Antibody Fv variants modelled against ribosomal protein bL28

The target was large ribosomal subunit protein bL28: MSRVCEITGKSPMTGNNVSHSQRHTKRRFLPNLQEKSMFSETLNRMVSLRLSTNAMRTIDKFGGFDAFMLNVKNRNTETFSTAAKRLRKLVIKKSSEEN

The starting Fv, numbered sequentially along its heavy (H:) and light (L:) chains, was: VH: EVQLVQSGAEVKKPGSSVKVSCKASGGTLSGRAVSWVRQAPGQGLEWMGGIYPGIGTANYAQKFQGRVTITADESTSTAYMELSSLRSEDTAVYYCARHGKGSQLYLDSWGQGTLVTVSS VL: NFMLTQPHSVSESPGKTVTISCTRSSGSIGYGNVYWYQQRPGSAPTTVIYRYDKRPSGVPDRFSGSIDSSSNSASLTISGLKTEDEADYYCQSALRSRLYLVFGGGTKLTVL

All structures and effects on binding were computational predictions, and none was measured.

Round 1 tested L:N33F in CDR-L1, where the asparagine had hydrogen-bonded to target Glu41. The replacement merited attention because it greatly improved predicted binding, and the variant became the current lead. L:Phe33 lay against target Phe39, Glu41 and Asn44, and this broader contact probably outweighed the lost bond. Target Glu41 also gained hydrogen bonds from H:Ser103 and the H:Gln104 backbone, while losing one from the H:Leu105 backbone.

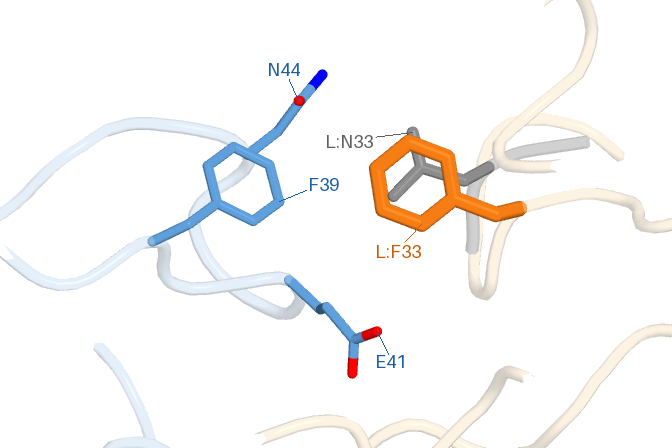
L:N33F beside target Phe39, Glu41 and Asn44, with the old side chain in gray, the new one in orange and target residues in blue. In every panel, a dashed line is a polar contact in that particular model; only those that persist from model to model count as bonds in the text.

Round 2 introduced H:Y52D in CDR-H2, where the tyrosine had rested on target Gly63 and Ala67. According to the structural model, binding decreased sharply, and the tyrosine was retained. The variant could not be placed reliably on the target. A short, charged side chain was probably a poor substitute for a ring covering these small, uncharged residues.

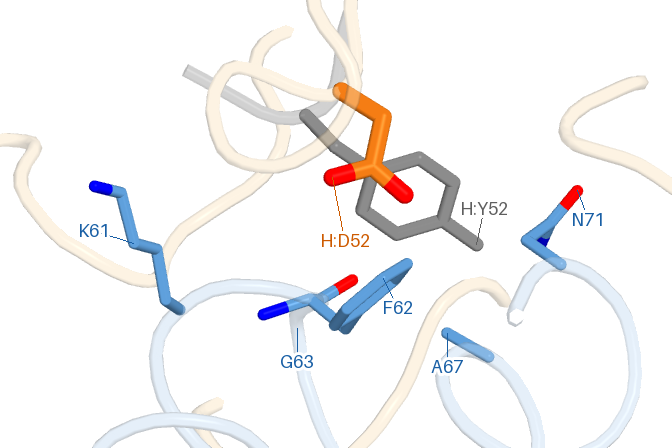
H:Y52D with target Phe62, Gly63 and Ala67.

Round 3 combined H:I55V/L:Y31S/L:A94S. H:Ile55 in CDR-H2 had contacted target Lys61 and Phe62, L:Tyr31 in CDR-L1 had met target Glu97 and Glu98, and L:Ala94 in CDR-L3 had grazed the same Glu98. Predicted affinity fell far below that of the current lead, and the set was dropped. H:Val55 kept both partners, but L:Ser31 scarcely reached target Glu98 and L:Ser94 made no stable contact. Reduced packing by smaller side chains may have contributed, although no replacement was isolated.

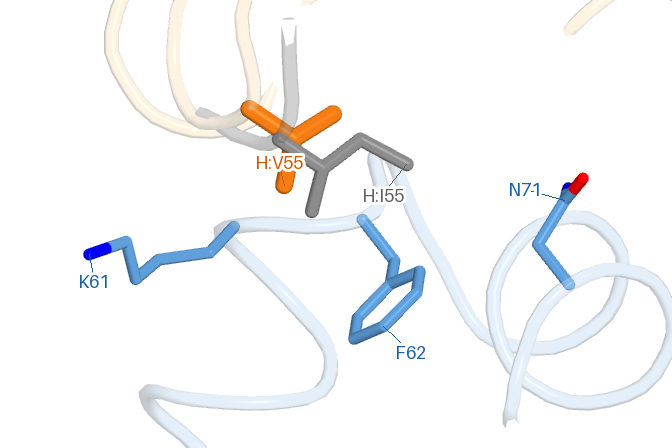
H:I55V with target Lys61, Phe62 and Asn71.

Round 4 examined H:Q104L in CDR-H3. The glutamine had touched target Ala67 and bonded through its backbone to target Glu41. The replacement was notable for severely impairing modelled binding and was not kept. Leucine preserved both interactions, so the local contacts did not explain the result. Elsewhere, H:Tyr52 lost contact with target Gly63, and L:Arg96 lost a hydrogen bond to the backbone of target Lys94, suggesting an indirect effect.

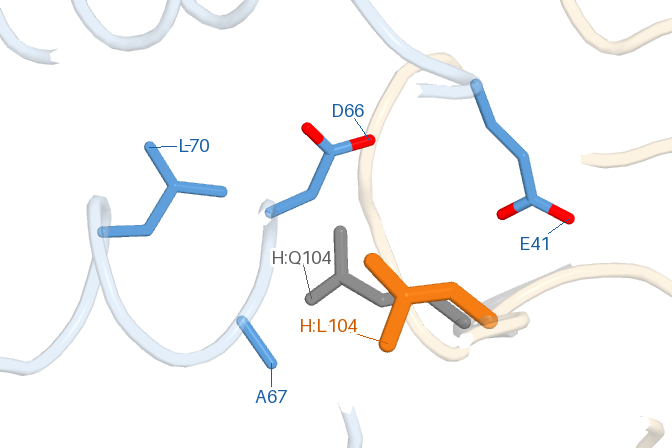
H:Q104L with target Glu41, Asp66, Ala67 and Leu70.

Round 5 made L:L95G in CDR-L3, at a leucine that had only brushed target Glu98. The model indicated a large decrease in binding, and the current lead stood. No dependable binding geometry emerged. Because the original contact was so slight, the leucine may have mattered mainly by supporting the shape of the loop, which a flexible glycine would loosen.

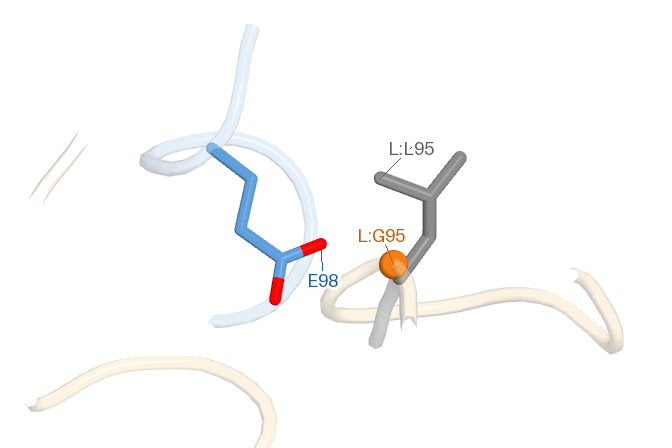
L:L95G laid onto the earlier design's pose, with target Glu98.

Round 6 tested H:L105T in CDR-H3, where the leucine had lain against target Glu41. Computed affinity rose greatly, and this variant became the current lead. H:Thr105 maintained the contact and added a hydrogen bond to the same glutamate, although H:Gln104 no longer touched target Ala67. A small hydroxyl-bearing side chain probably suited the carboxylate better than a purely nonpolar one.

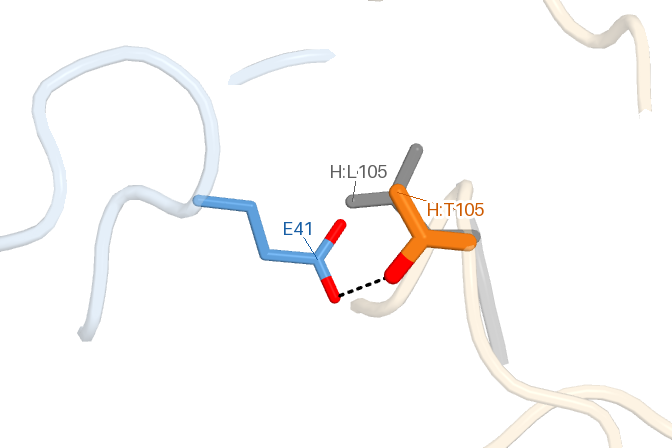
H:L105T with target Glu41.

Round 7 introduced H:S103K in the same loop, at a serine that had hydrogen-bonded to target Glu41. The result was instructive, because predicted binding was strongly impaired, and the serine stayed. The lysine lay against the glutamate without forming a hydrogen bond or salt bridge. A well-placed hydroxyl thus appeared more useful here than an opposite charge on a long side chain.

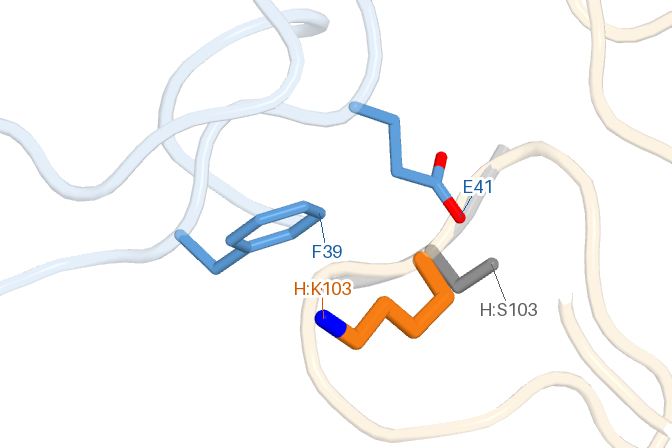
H:S103K with target Phe39 and Glu41.

Round 8 examined H:T57L in CDR-H2, where the threonine had made no consistent contact with the target. According to the model, binding was essentially unaffected, and the current lead was unchanged. H:Leu57 reached Asn71 in a target helix, but a nonpolar contact with this polar residue apparently added little.

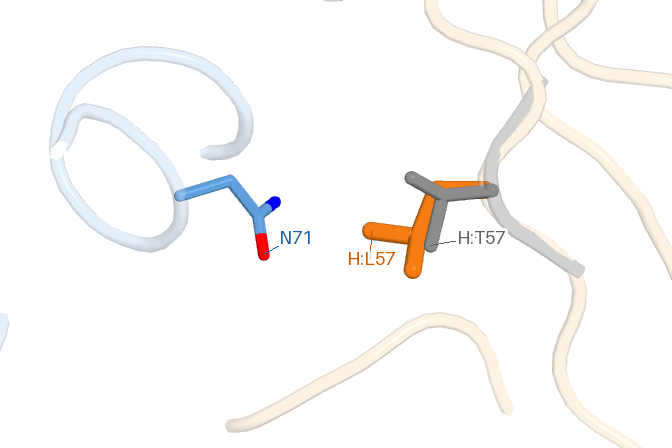
H:T57L with target Asn71.

Round 9 combined H:T57L/H:G100A/L:R51M. Neither H:Thr57 nor H:Gly100 in CDR-H3 had steadily engaged the target, whereas L:Arg51 in CDR-L2 had rested on target Phe39. Predicted affinity rose, and all three replacements entered the current lead. H:Leu57 again met target Asn71, H:Ala100 made no lasting contact, and L:Met51 remained against target Phe39. The L:Ser97 backbone also gained a hydrogen bond to target Glu98. Methionine may have offered the aromatic ring a better nonpolar partner, and alanine may have stiffened CDR-H3. Since H:T57L alone had been neutral, the gain probably required at least one of the other two replacements.

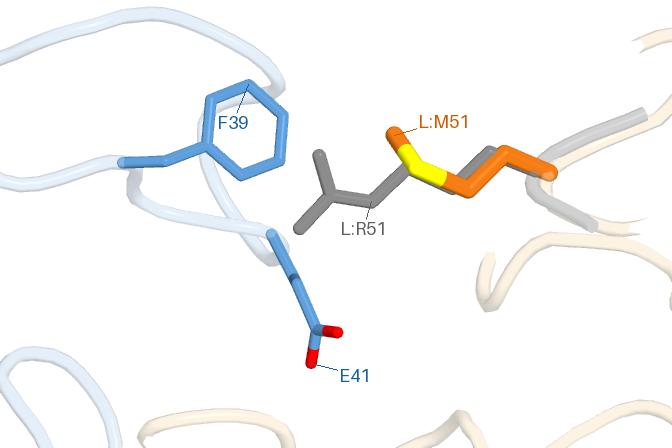
L:R51M with target Phe39 and Glu41.

Round 10 tested L:Y31N, at a tyrosine that contacted target Glu98 in the current lead. The replacement was of interest because it hardly moved predicted binding, and it was not adopted. L:Asn31 kept the contact and hydrogen-bonded to the backbone of that glutamate. However, L:Leu95 and L:Ser97 lost their interactions with the same residue, so gains and losses may have cancelled.

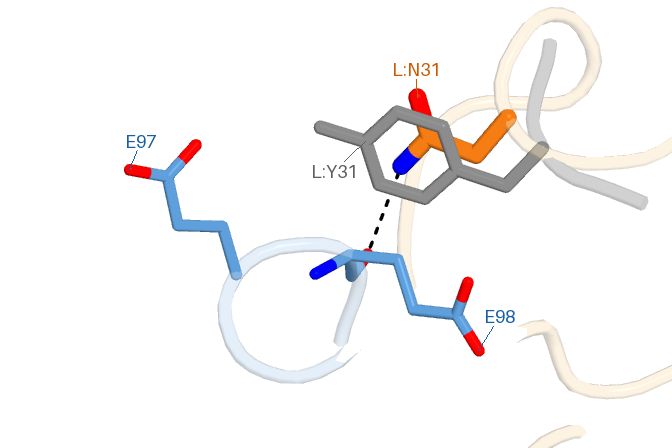
L:Y31N with target Glu97 and Glu98.

Round 11 made L:Y31H, again replacing the tyrosine that lay against target Glu98. The model left binding about the same, and the tyrosine was retained. Histidine preserved the contact. L:Arg96 gained a salt bridge to target Glu98 and a backbone hydrogen bond to target Ser95, while L:Ser97 lost its bond to the glutamate. Position L:31 seemed to tolerate different side chains that could still pack against target Glu98.

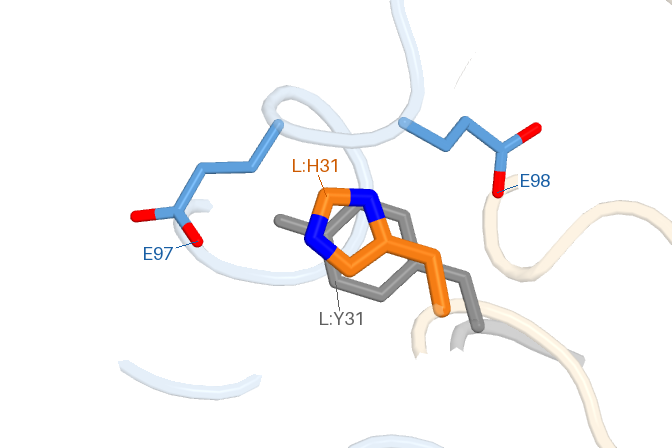
L:Y31H with target Glu97 and Glu98.

Round 12 combined H:S30N/H:T105K/L:R96N. H:Ser30 in CDR-H1 had lacked a regular target partner, and H:Thr105 had bonded to target Glu41. L:Arg96 in CDR-L3 had contacted target Thr42, Lys94, Ser95 and Glu98, hydrogen-bonding to the backbones of the first two and through its own backbone to the last. Computed affinity fell steeply, and the set was discarded. No reliable complex was obtained. Disruption of the threonine's hydrogen bond or the arginine's network was plausible, but the effects could not be separated.

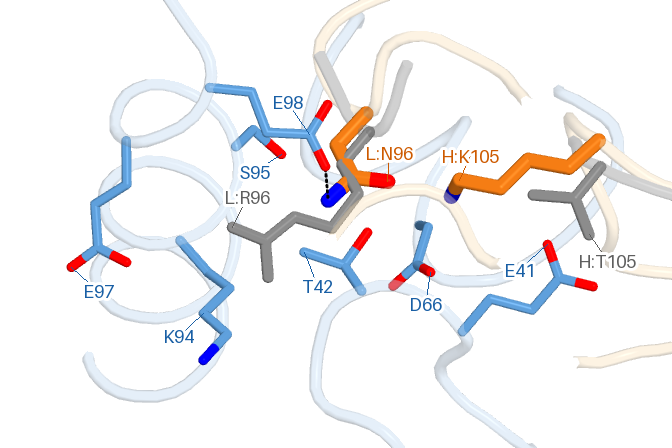
H:T105K/L:R96N with target Glu41, Thr42, Lys94, Ser95 and Glu98.

Round 13 introduced H:I55T/H:G102P/L:R96K. H:Ile55 had lain against target Lys61 and Phe62, H:Gly102 in CDR-H3 had skimmed target Gly63 and Gly64, and L:Arg96 had bridged target Thr42 and the region around Lys94. The combination was noteworthy for greatly impairing predicted binding and was not carried forward. Its placement on the target was uncertain. Threonine may have weakened nonpolar packing, proline may have distorted the loop, or lysine may have failed to reproduce the hydrogen bonds of arginine.

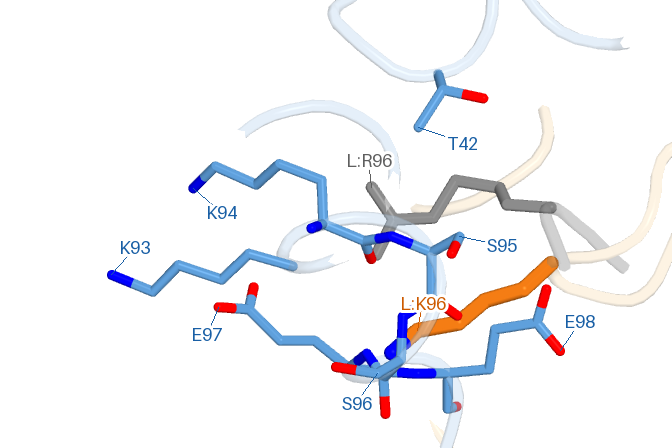
L:R96K laid onto the earlier design's pose, with target Thr42, Lys94, Ser95 and Glu98.

Round 14 examined H:G31E in CDR-H1, where the glycine had made marginal contact with target Asp60 and Gly63. According to the structural model, binding was largely unaffected, and the current lead was kept. H:Glu31 packed against the aspartate, bringing two negative charges together. The added contact and the repulsion may have offset each other.

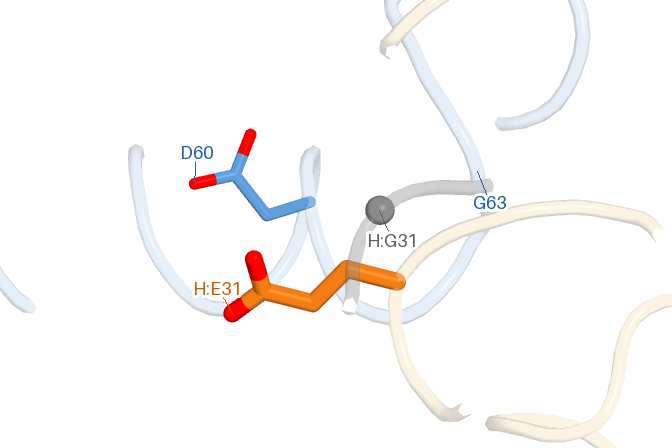
H:G31E with target Asp60 and Gly63.

Round 15 tested H:S103G/L:S26K/L:R96F. H:Ser103 had bonded to target Glu41, L:Ser26 in CDR-L1 had just reached target Asn99, and L:Arg96 had engaged target Thr42, Lys94, Ser95 and Glu98. Expected affinity fell far below that of the current lead, which was retained. The Fv shifted on the target, H:Gly103 and L:Lys26 had no persistent contacts, and L:Phe96 only grazed target Glu41 and Thr42. H:Leu57, L:Phe33 and L:Leu95 also lost contact with target Asn71, Phe39 and Glu98, respectively. Removing two hydrogen-bonding side chains together may have allowed the shift, although their separate roles were unresolved.

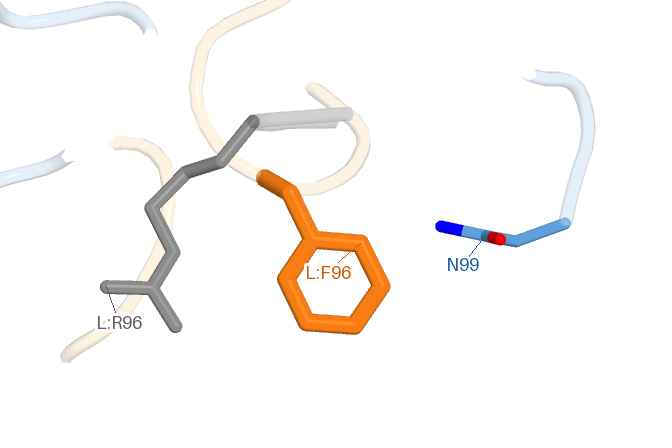
L:R96F with target Asn99, showing the old binder laid onto the new pose.

Round 16 combined H:G102T/H:T105R/L:S97Y. H:Gly102 had lightly touched target Gly63 and Gly64, and H:Thr105 had bonded to target Glu41. L:Ser97 in CDR-L3 had contacted target Ser95 and formed a backbone hydrogen bond to target Glu98. The set deserved note because it severely impaired modelled binding, and it was dropped. The model gave no trustworthy arrangement of the complex. All three replacements added bulk at the interface, making crowding a possible cause.

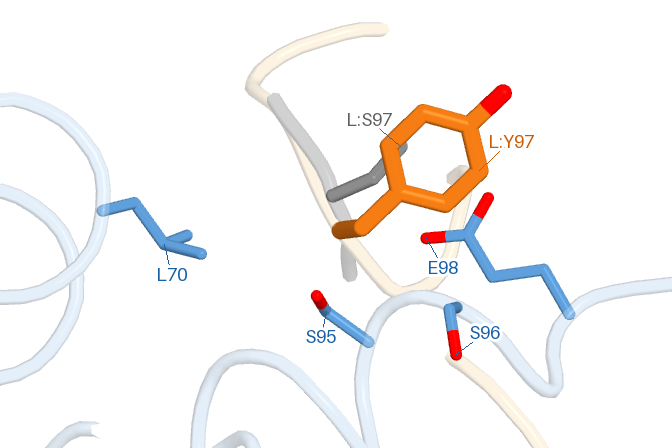
L:S97Y laid onto the earlier design's pose, with target Leu70, Ser95, Ser96 and Glu98.

The best design overall came from round 9, carried H:T57L/H:G100A/H:L105T/L:N33F/L:R51M, and was predicted to bind far better than the starting Fv through a confidently modelled interface. Its sequence was: VH: EVQLVQSGAEVKKPGSSVKVSCKASGGTLSGRAVSWVRQAPGQGLEWMGGIYPGIGLANYAQKFQGRVTITADESTSTAYMELSSLRSEDTAVYYCARHAKGSQTYLDSWGQGTLVTVSS VL: NFMLTQPHSVSESPGKTVTISCTRSSGSIGYGFVYWYQQRPGSAPTTVIYMYDKRPSGVPDRFSGSIDSSSNSASLTISGLKTEDEADYYCQSALRSRLYLVFGGGTKLTVL

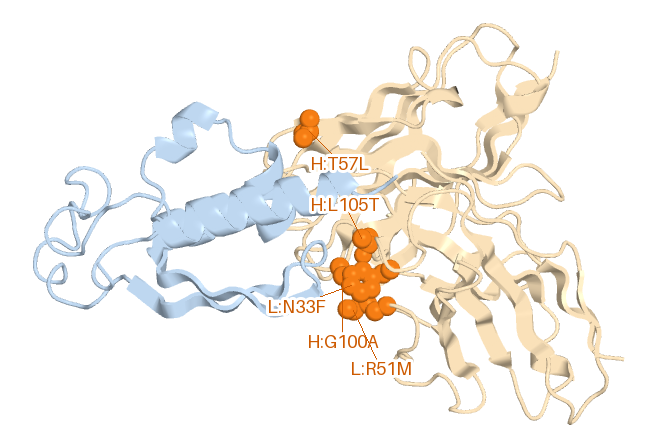
The final complex, with the target in pale blue, the binder in pale orange and side chains that differ from the start as orange spheres.

Taken together, the predictions favored a binder that surrounded target Glu41 with hydrogen-bond donors and covered the neighboring strand residues with nonpolar side chains. The donors were the small hydroxyl-bearing H:Ser103 and H:Thr105, together with the backbone of H:Gln104. An aromatic ring at L:33 covered target Phe39 and Asn44, and L:Met51 also lay against that phenylalanine, although its own benefit was not isolated. On the target helices, the favored design placed aromatic H:Tyr52 against Ala67, aliphatic H:Ile55 against Lys61 and Phe62, and H:Lys101, which was never varied, in a salt bridge with Asp60. L:Arg96 linked target Thr42 to the stretch from Lys94 to Glu98, flanked by L:Leu95 and the small L:Ser97. Every variant lacking this arginine was predicted to bind much less well, though each carried other replacements.

The predictions tolerated asparagine or histidine at L:31, glutamate at H:31, and either threonine or leucine at H:57. They disfavored aspartate at H:52, leucine at H:104 and glycine at L:95. They also argued against long basic side chains beside target Glu41 despite the complementary charge, directly at H:103 and, less certainly, through combined replacements at H:105.